The target is a diguanylate cyclase from Pseudoalteromonas espejiana, possibly a single domain of it: MECGDDLAIILIDIDHFKLFNDRYGHVEGDLCLYNVAQAIACTVSRTEDFVARYGGEEFVVLLPQTDKQGALFIAEHIQKAIEELQIPHADSFTGYLTLSMGINAINKDVECAQKDFIKAADSALYYSKRQGRNCLALS

The starting binder is a nanobody, numbered sequentially along its chain: QVQLQESGGGLVQAGGSLRLSCVASGRSISEDIVVWFRQAPGKERKFVAAILDGDTNYAESVKGRFTISRDNAKNTVHLQMNSLKPEDTAVYYCHSIDLGEKEHYWGKGTQVTVSS

Co-folded model of the target and the binder:
Amino acid sequence: MECGDDLAIILIDIDHFKLFNDRYGHVEGDLCLYNVAQAIACTVSRTEDFVARYGGEEFVVLLPQTDKQGALFIAEHIQKAIEELQIPHADSFTGYLTLSMGINAINKDVECAQKDFIKAADSALYYSKRQGRNCLALS
Amino acid sequence: QVQLQESGGGLVQAGGSLRLSCVASGRSISEDIVVWFRQAPGKERKFVAAILDGDTNYAESVKGRFTISRDNAKNTVHLQMNSLKPEDTAVYYCHSIDLGEKEHYWGKGTQVTVSS
């Protein structure tokens, strides 16, 4: 297996989504998930880029031929797109729905053991939540 | 132990077709993102196609010619390659991303050679 594949991943959670559902109901929660999914997909525009929901409020973005800096650029645009939706969330400190994100990329010129590719992005996501949410972290 | 095994490669004339398979053992890949990459001699590994559930994406260079699909009953992902060109010559790898366990796996590759 060759090391250094050009592949980046962004793991995304909706902040305080259980509280959102508790306050607004599951019908509004489902609409929220749909609108967030659409905003992410519109931001991630290359034909080879892949956006999917993979848990209740978790999303994944897979960015072929993209390094960490390119992934950071995309993640920042996703954050802005969600901000522009202005989805009300009374239990969020901003009053609006926000996301937390964790980012990693396969490093094509480093040690070939890339077993931590997904786990590093997941750890970065966990860190961003512990920093107060509504942010993103690089691994 | 999880293993991915590619098959279906070989030598084919330009304009021909091949069907690659990526068979997983040790776990189900039905919930994974499965990606085909290819690597030509002396070049970087490049994205070809990806599938998650029914959602698919393709590199621009193969769109309309290649089709990715999955057969969950056989724990297999296929890449149907039509209208092959010499520039499609490469080793093709499958890559499976397990979002639940936060793991990923690579196959060992299968050679595709397209002669003019």

All structures and binding outcomes described here come from prediction, not measurement.

In trial 1, N57K and H104Y together render the binder stickier toward the target in the prediction. In CDR2, N57 hydrogen-bonds to the backbone of target T47, E48 and D49, whereas K57 gives up these bonds and lies against D49 and F50. A positive charge plausibly suits this acidic loop. In CDR3, Y104 loses the histidine's backbone bond to target Q114 and its contact with K115, but keeps Q114, F117 and I118 within reach and adds I106. Binder W106 also meets target Q114. Neither mutation can be credited alone, and both enter the working design.

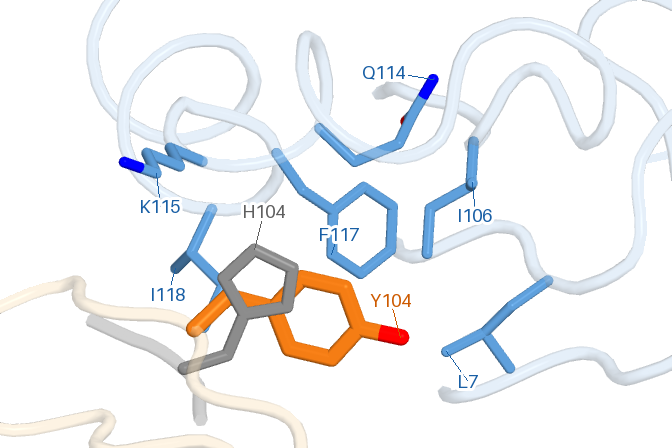
H104Y beside target I106, Q114, F117 and I118, with the old side chain in gray, the new one in orange and target residues in blue. Dashes in these pictures mark polar contacts in a single prediction; the discussion ignores those that don't recur across predictions.

For trial 2, our model suggests that Y104E has little effect on recognition of the target. The glutamate leaves target I106 and Q114, lies against D116, F117 and I118, and hydrogen-bonds to the backbone of the last two. These bonds may compensate for the lost ring, although other contacts also shift. The working design keeps Y104.

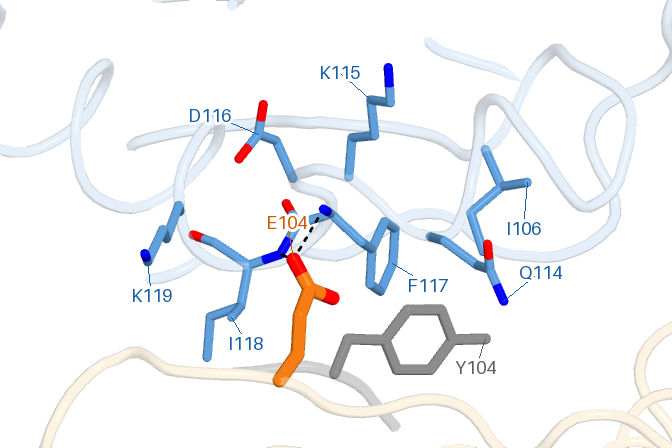
Y104E with target Q114, D116, F117 and I118.

In trial 3, the predicted effect of I33L is to strengthen the interaction with the target. This CDR1 residue faces a hydrophobic strand surface, where isoleucine contacts target F50 and L62 and leucine contacts only F50. Binder I97 also loses target L62. The contacts do not explain the gain, though leucine's different branching may fit better. L33 is carried forward.

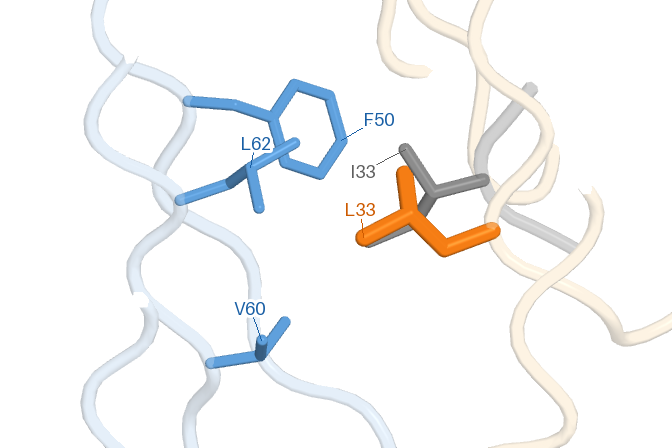
I33L with target F50, V60 and L62.

In trial 4, V35I and A59P are predicted to render the binder much less sticky toward the target. Beforehand, V35 in CDR1 just grazes target L62, and A59 in CDR2 grazes E48. The variant cannot be placed reliably on the target. Added bulk at 35 or a proline-constrained backbone at 59 could be responsible, and both mutations are dropped.

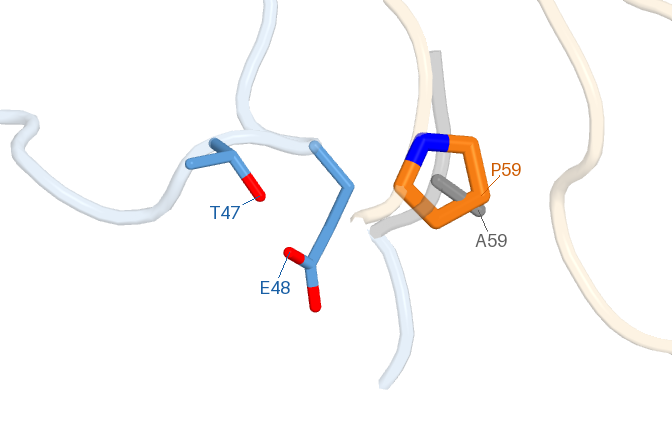
A59P near target T47 and E48, with the variant superposed on the earlier design's pose.

For trial 5, the model suggests that E103L severely hinders recognition of the target. E103 in CDR3 forms a salt bridge with K119 on the target helix, while leucine finds no stable partner. Binder Y104 gains contact with target I118, but this apparently cannot make up for the lost charge pair. E103 stays.

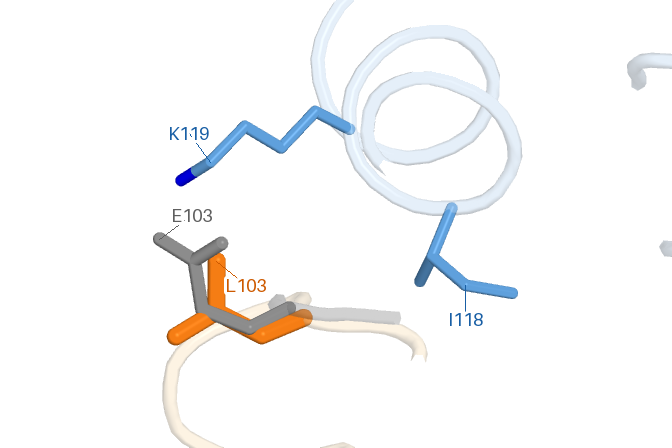
E103L with target I118 and K119.

In trial 6, K57M greatly weakens the predicted interaction with the target. K57 lies against target D49 and F50, and with methionine the binder has no dependable placement. Methionine offers a similarly long, flexible chain without the charge, so the lysine's amino group probably matters beside the acidic loop. The working design retains K57.

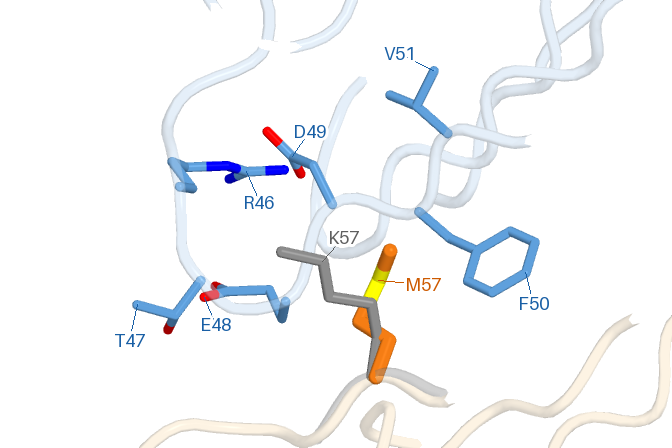
K57M near target E48, D49 and F50, with the variant superposed on the earlier design's pose.

In trial 7, V34T, D53G and I97M render the modelled binder stickier toward the target. Positions 34 in CDR1 and 53 in CDR2 make no lasting target contact before or after. In CDR3, I97 touches target I118, whereas M97 reaches both I118 and L62. The longer, flexible side chain may connect the hydrophobic faces of helix and strand, but indirect effects of the other mutations cannot be excluded. All three are carried forward.

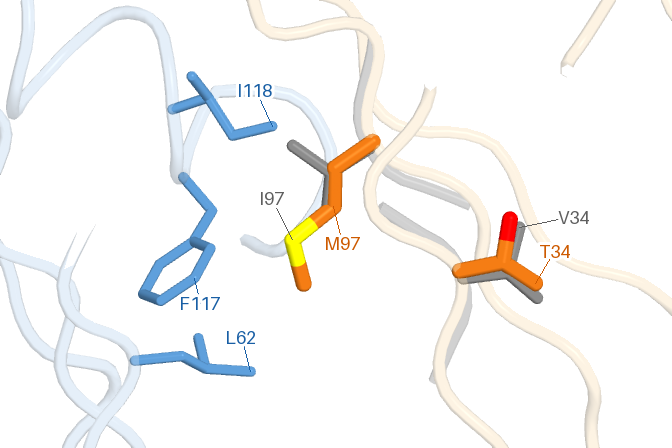
I97M and V34T, shown with target L62, F117 and I118.

For trial 8, our model suggests that K57H hinders recognition of the target. Where lysine rests on target F50, histidine contacts D49 and F50 and hydrogen-bonds to the backbone of T47 and D49. Binder E60 and W106 gain contacts, while binder L33 loses target L62. As with methionine, the missing positive charge is a plausible cause, and the new bonds do not appear to offset it. K57 remains.

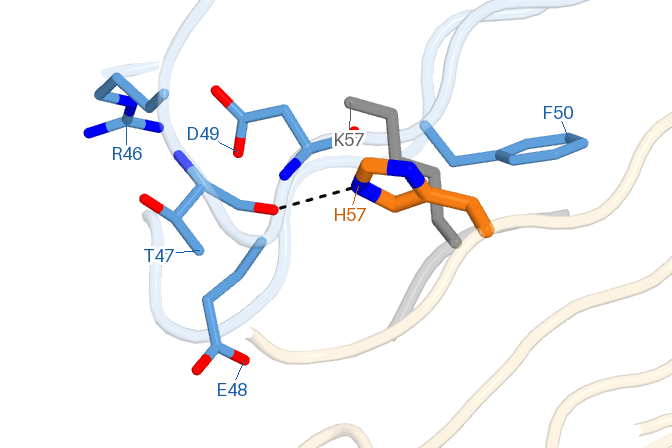
K57H with target T47, D49 and F50.

In trial 9, S28N leaves the predicted interaction with the target essentially alone. Neither serine nor asparagine at this CDR1 position engages the target consistently, which fits a neutral exchange of small polar residues. The working design keeps S28.

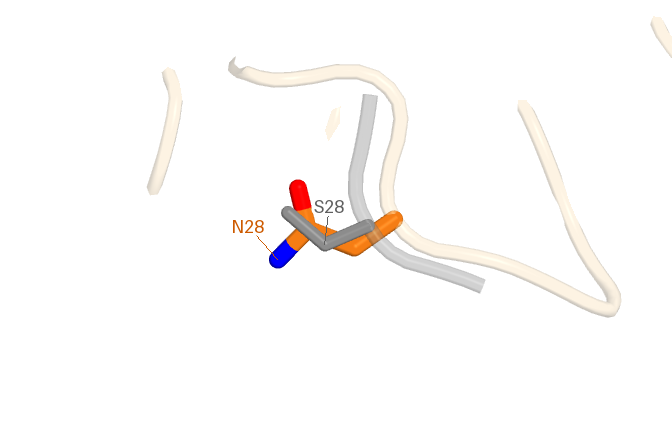
S28N, with no target residue near enough to be drawn.

In trial 10, Y58L and L99V are expected to render the binder far less sticky toward the target. Y58 in CDR2 brushes target T47 and E48, and leucine brushes only T47. In CDR3, L99 spans target Y54, V60 and I118, whereas the shorter valine retains only Y54. Binder L52 gains target Y54, but binder W106 loses target Q114 and K115. An underfilled hydrophobic site at 99 is a likely contributor, though its effect is not isolated. Neither mutation is kept.

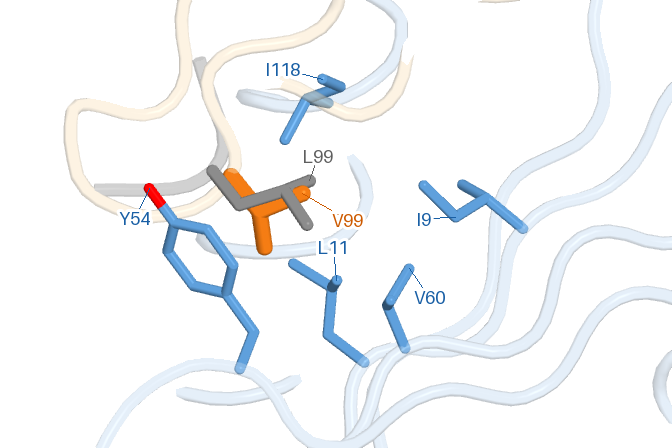
L99V with target Y54, V60 and I118.

For trial 11, the model suggests that K57R, Y58F and K102W together strongly hinder recognition of the target. In the working design, K57 rests on target F50 and Y58 lightly touches T47 and E48. K102 in CDR3 runs along target I118 and K119 and forms a salt bridge with D122. The variant's position on the target is uncertain. Tryptophan cannot form that bridge, but the bulkier arginine or the lost tyrosine hydroxyl may also matter. All three are discarded.

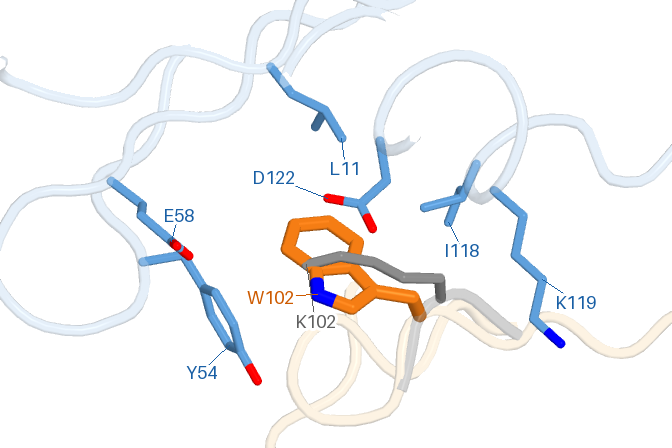
K102W with target Y54, I118, K119 and D122.

In trial 12, the computed effect of A50K is to weaken the interaction with the target drastically. Binder A50 in CDR2 sits directly against target F50, and the lysine variant yields no trustworthy complex. A long, charged side chain probably cannot fit where a methyl group meets the ring, despite the acidic residues nearby. A50 stays.

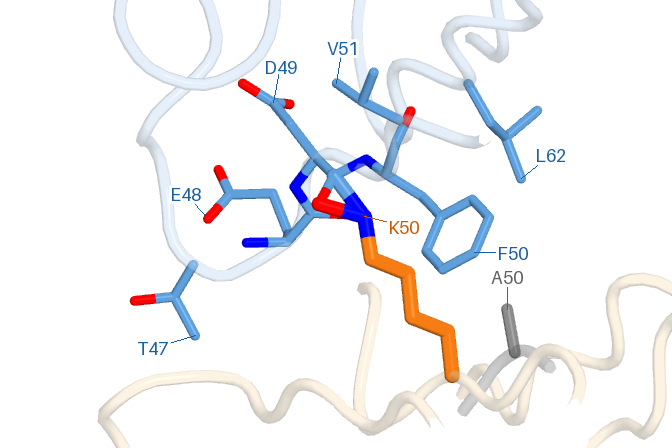
A50K with target E48, D49, F50 and L62.

In trial 13, T56I renders the binder stickier toward the target in the prediction. Both threonine and isoleucine at this CDR2 position make only glancing contact with target F50, so the contacts offer no clear explanation. Isoleucine keeps threonine's branched shape without its hydroxyl, and may better support the loop. I56 joins the working design.

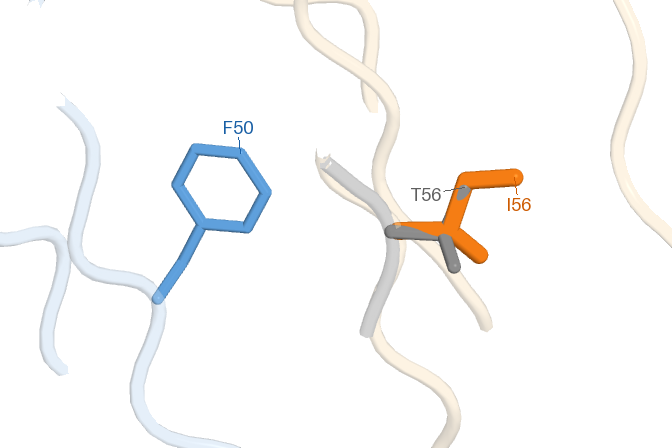
T56I with target F50.

For trial 14, our model suggests that Y104F hinders recognition of the target. Y104 contacts target Q114 and F117, while phenylalanine retains only F117. A salt bridge between binder K46 and target D5 also disappears. Since glutamate is tolerated here and phenylalanine is poorer, a polar tip seems to matter more than the ring itself. Y104 is retained.

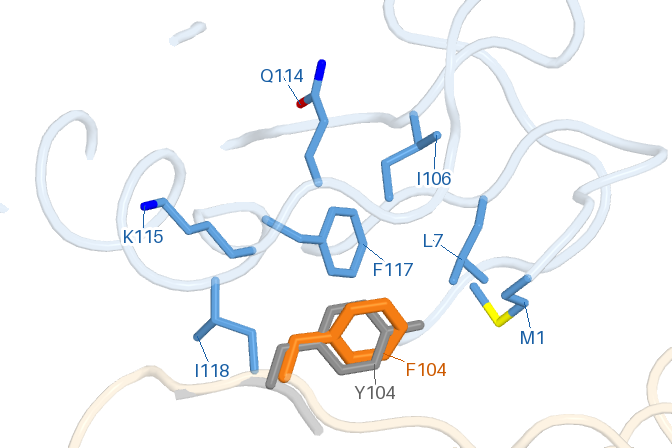
Y104F with target Q114, F117 and I118.

In trial 15, K57R, L99Y and K102M greatly weaken the predicted interaction with the target. The original residues contact target D49 and F50 (K57), Y54, V60 and I118 (L99), and I118, K119 and D122 (K102). No reliable binding arrangement emerges for the variant. Methionine removes the salt bridge to D122, and tyrosine may crowd the site that leucine fills. K57R is shared with trial 11, so it could also contribute to both losses. The working design is unchanged.

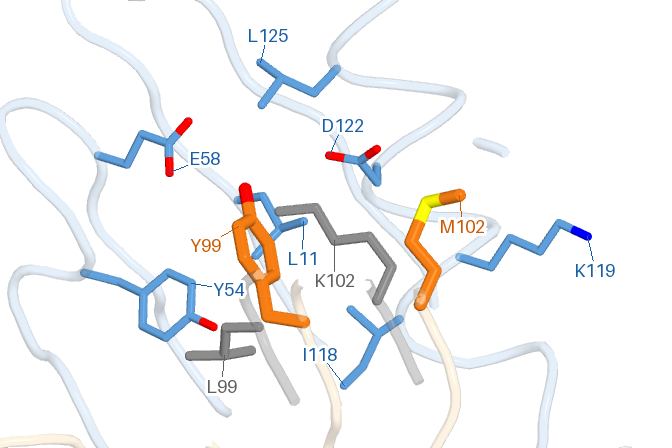
L99Y and K102M with target Y54, I118, K119 and D122.

In trial 16, L33Q, Y58I and Y104F are predicted to render the binder much less sticky toward the target. Beforehand, L33 lies against target F50 and L62, Y58 skims T47 and E48, and Y104 meets Q114 and F117. The variant cannot be positioned with confidence. Y104F alone causes a smaller loss, which suggests a further cost from polar glutamine on the hydrophobic surface, from replacing Y58, or from both. None is kept.

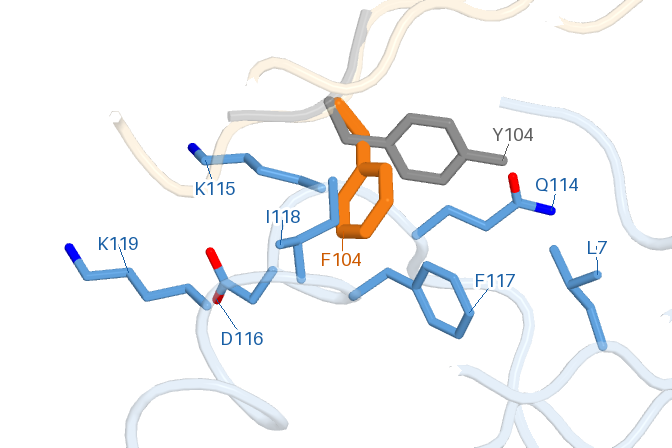
Y104F near target Q114, F117 and I118, with the variant superposed on the earlier design's pose.

For trial 17, the model suggests that L52S severely hinders recognition of the target. L52 in CDR2 covers target F50 and A52, whereas serine touches only F50. Binder D55 also loses target A52, and binder K46 loses its salt bridge to target D5. A small polar side chain probably leaves this nonpolar surface poorly covered. L52 stays.

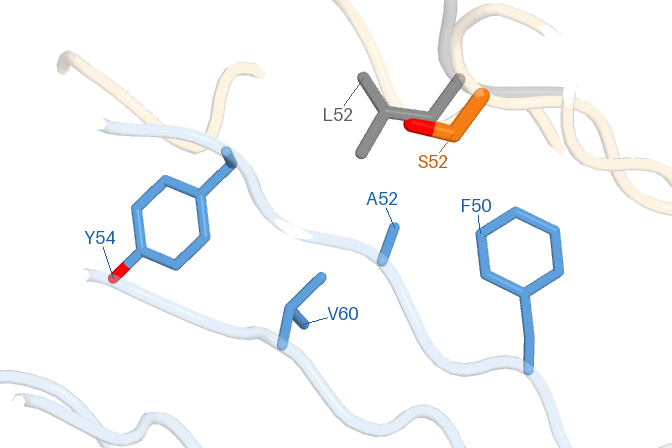
L52S with target F50, A52, Y54 and V60.

The best design overall is that of trial 13, which carries I33L, V34T, D53G, T56I, N57K, I97M and H104Y. It is predicted to bind far better than the starting nanobody, and its interface is modelled with confidence.

Final sequence: QVQLQESGGGLVQAGGSLRLSCVASGRSISEDLTVWFRQAPGKERKFVAAILGGDIKYAESVKGRFTISRDNAKNTVHLQMNSLKPEDTAVYYCHSMDLGEKEYYWGKGTQVTVSS

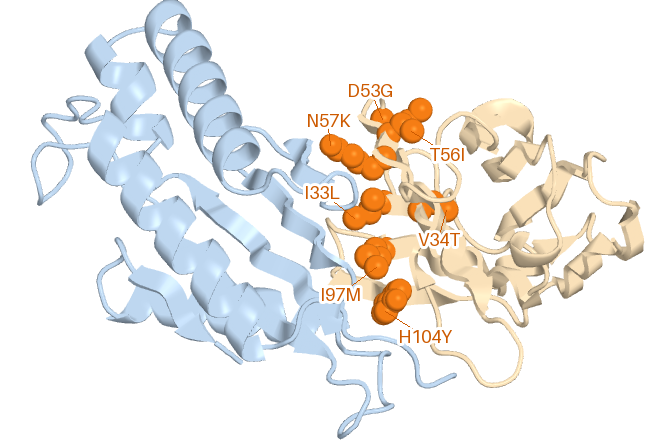
The final complex, with the target in pale blue, the binder in pale orange and side chains that differ from the start as orange spheres.

The predictions favor a binder that covers the target's hydrophobic surface at F50, A52, Y54, V60, L62 and I118 with closely fitted nonpolar side chains. On the binder, these are a small alanine at 50, leucines at 33, 52 and 99, and methionine at 97, although the preferences at 97 and 99 rest on combined mutations. Isoleucine is favored over threonine at the peripheral position 56.

Around this core, the predictions favor complementary charges: binder K57 beside target D49, K102 against target D122, and glutamate at 103, whose bridge to target K119 appears in earlier designs but not among the final contacts. Binder 104 is best served by a polar-tipped residue near target Q114 and F117, with tyrosine and glutamate comparable. The binder framework adds salt bridges from E44 to target K108 and from K46 to target D5, and contacts from F37, F47 and W106, none of them tested by mutation.

The changes to avoid, by prediction, are a long charged residue at binder 50, a small polar one at 52, loss of charge at 57 or 103, and phenylalanine at 104. V35I, A59P, L33Q, K57R and replacements of Y58, L99 or K102 also warrant caution, but appear only in unfavorable combinations, so their individual costs remain unresolved.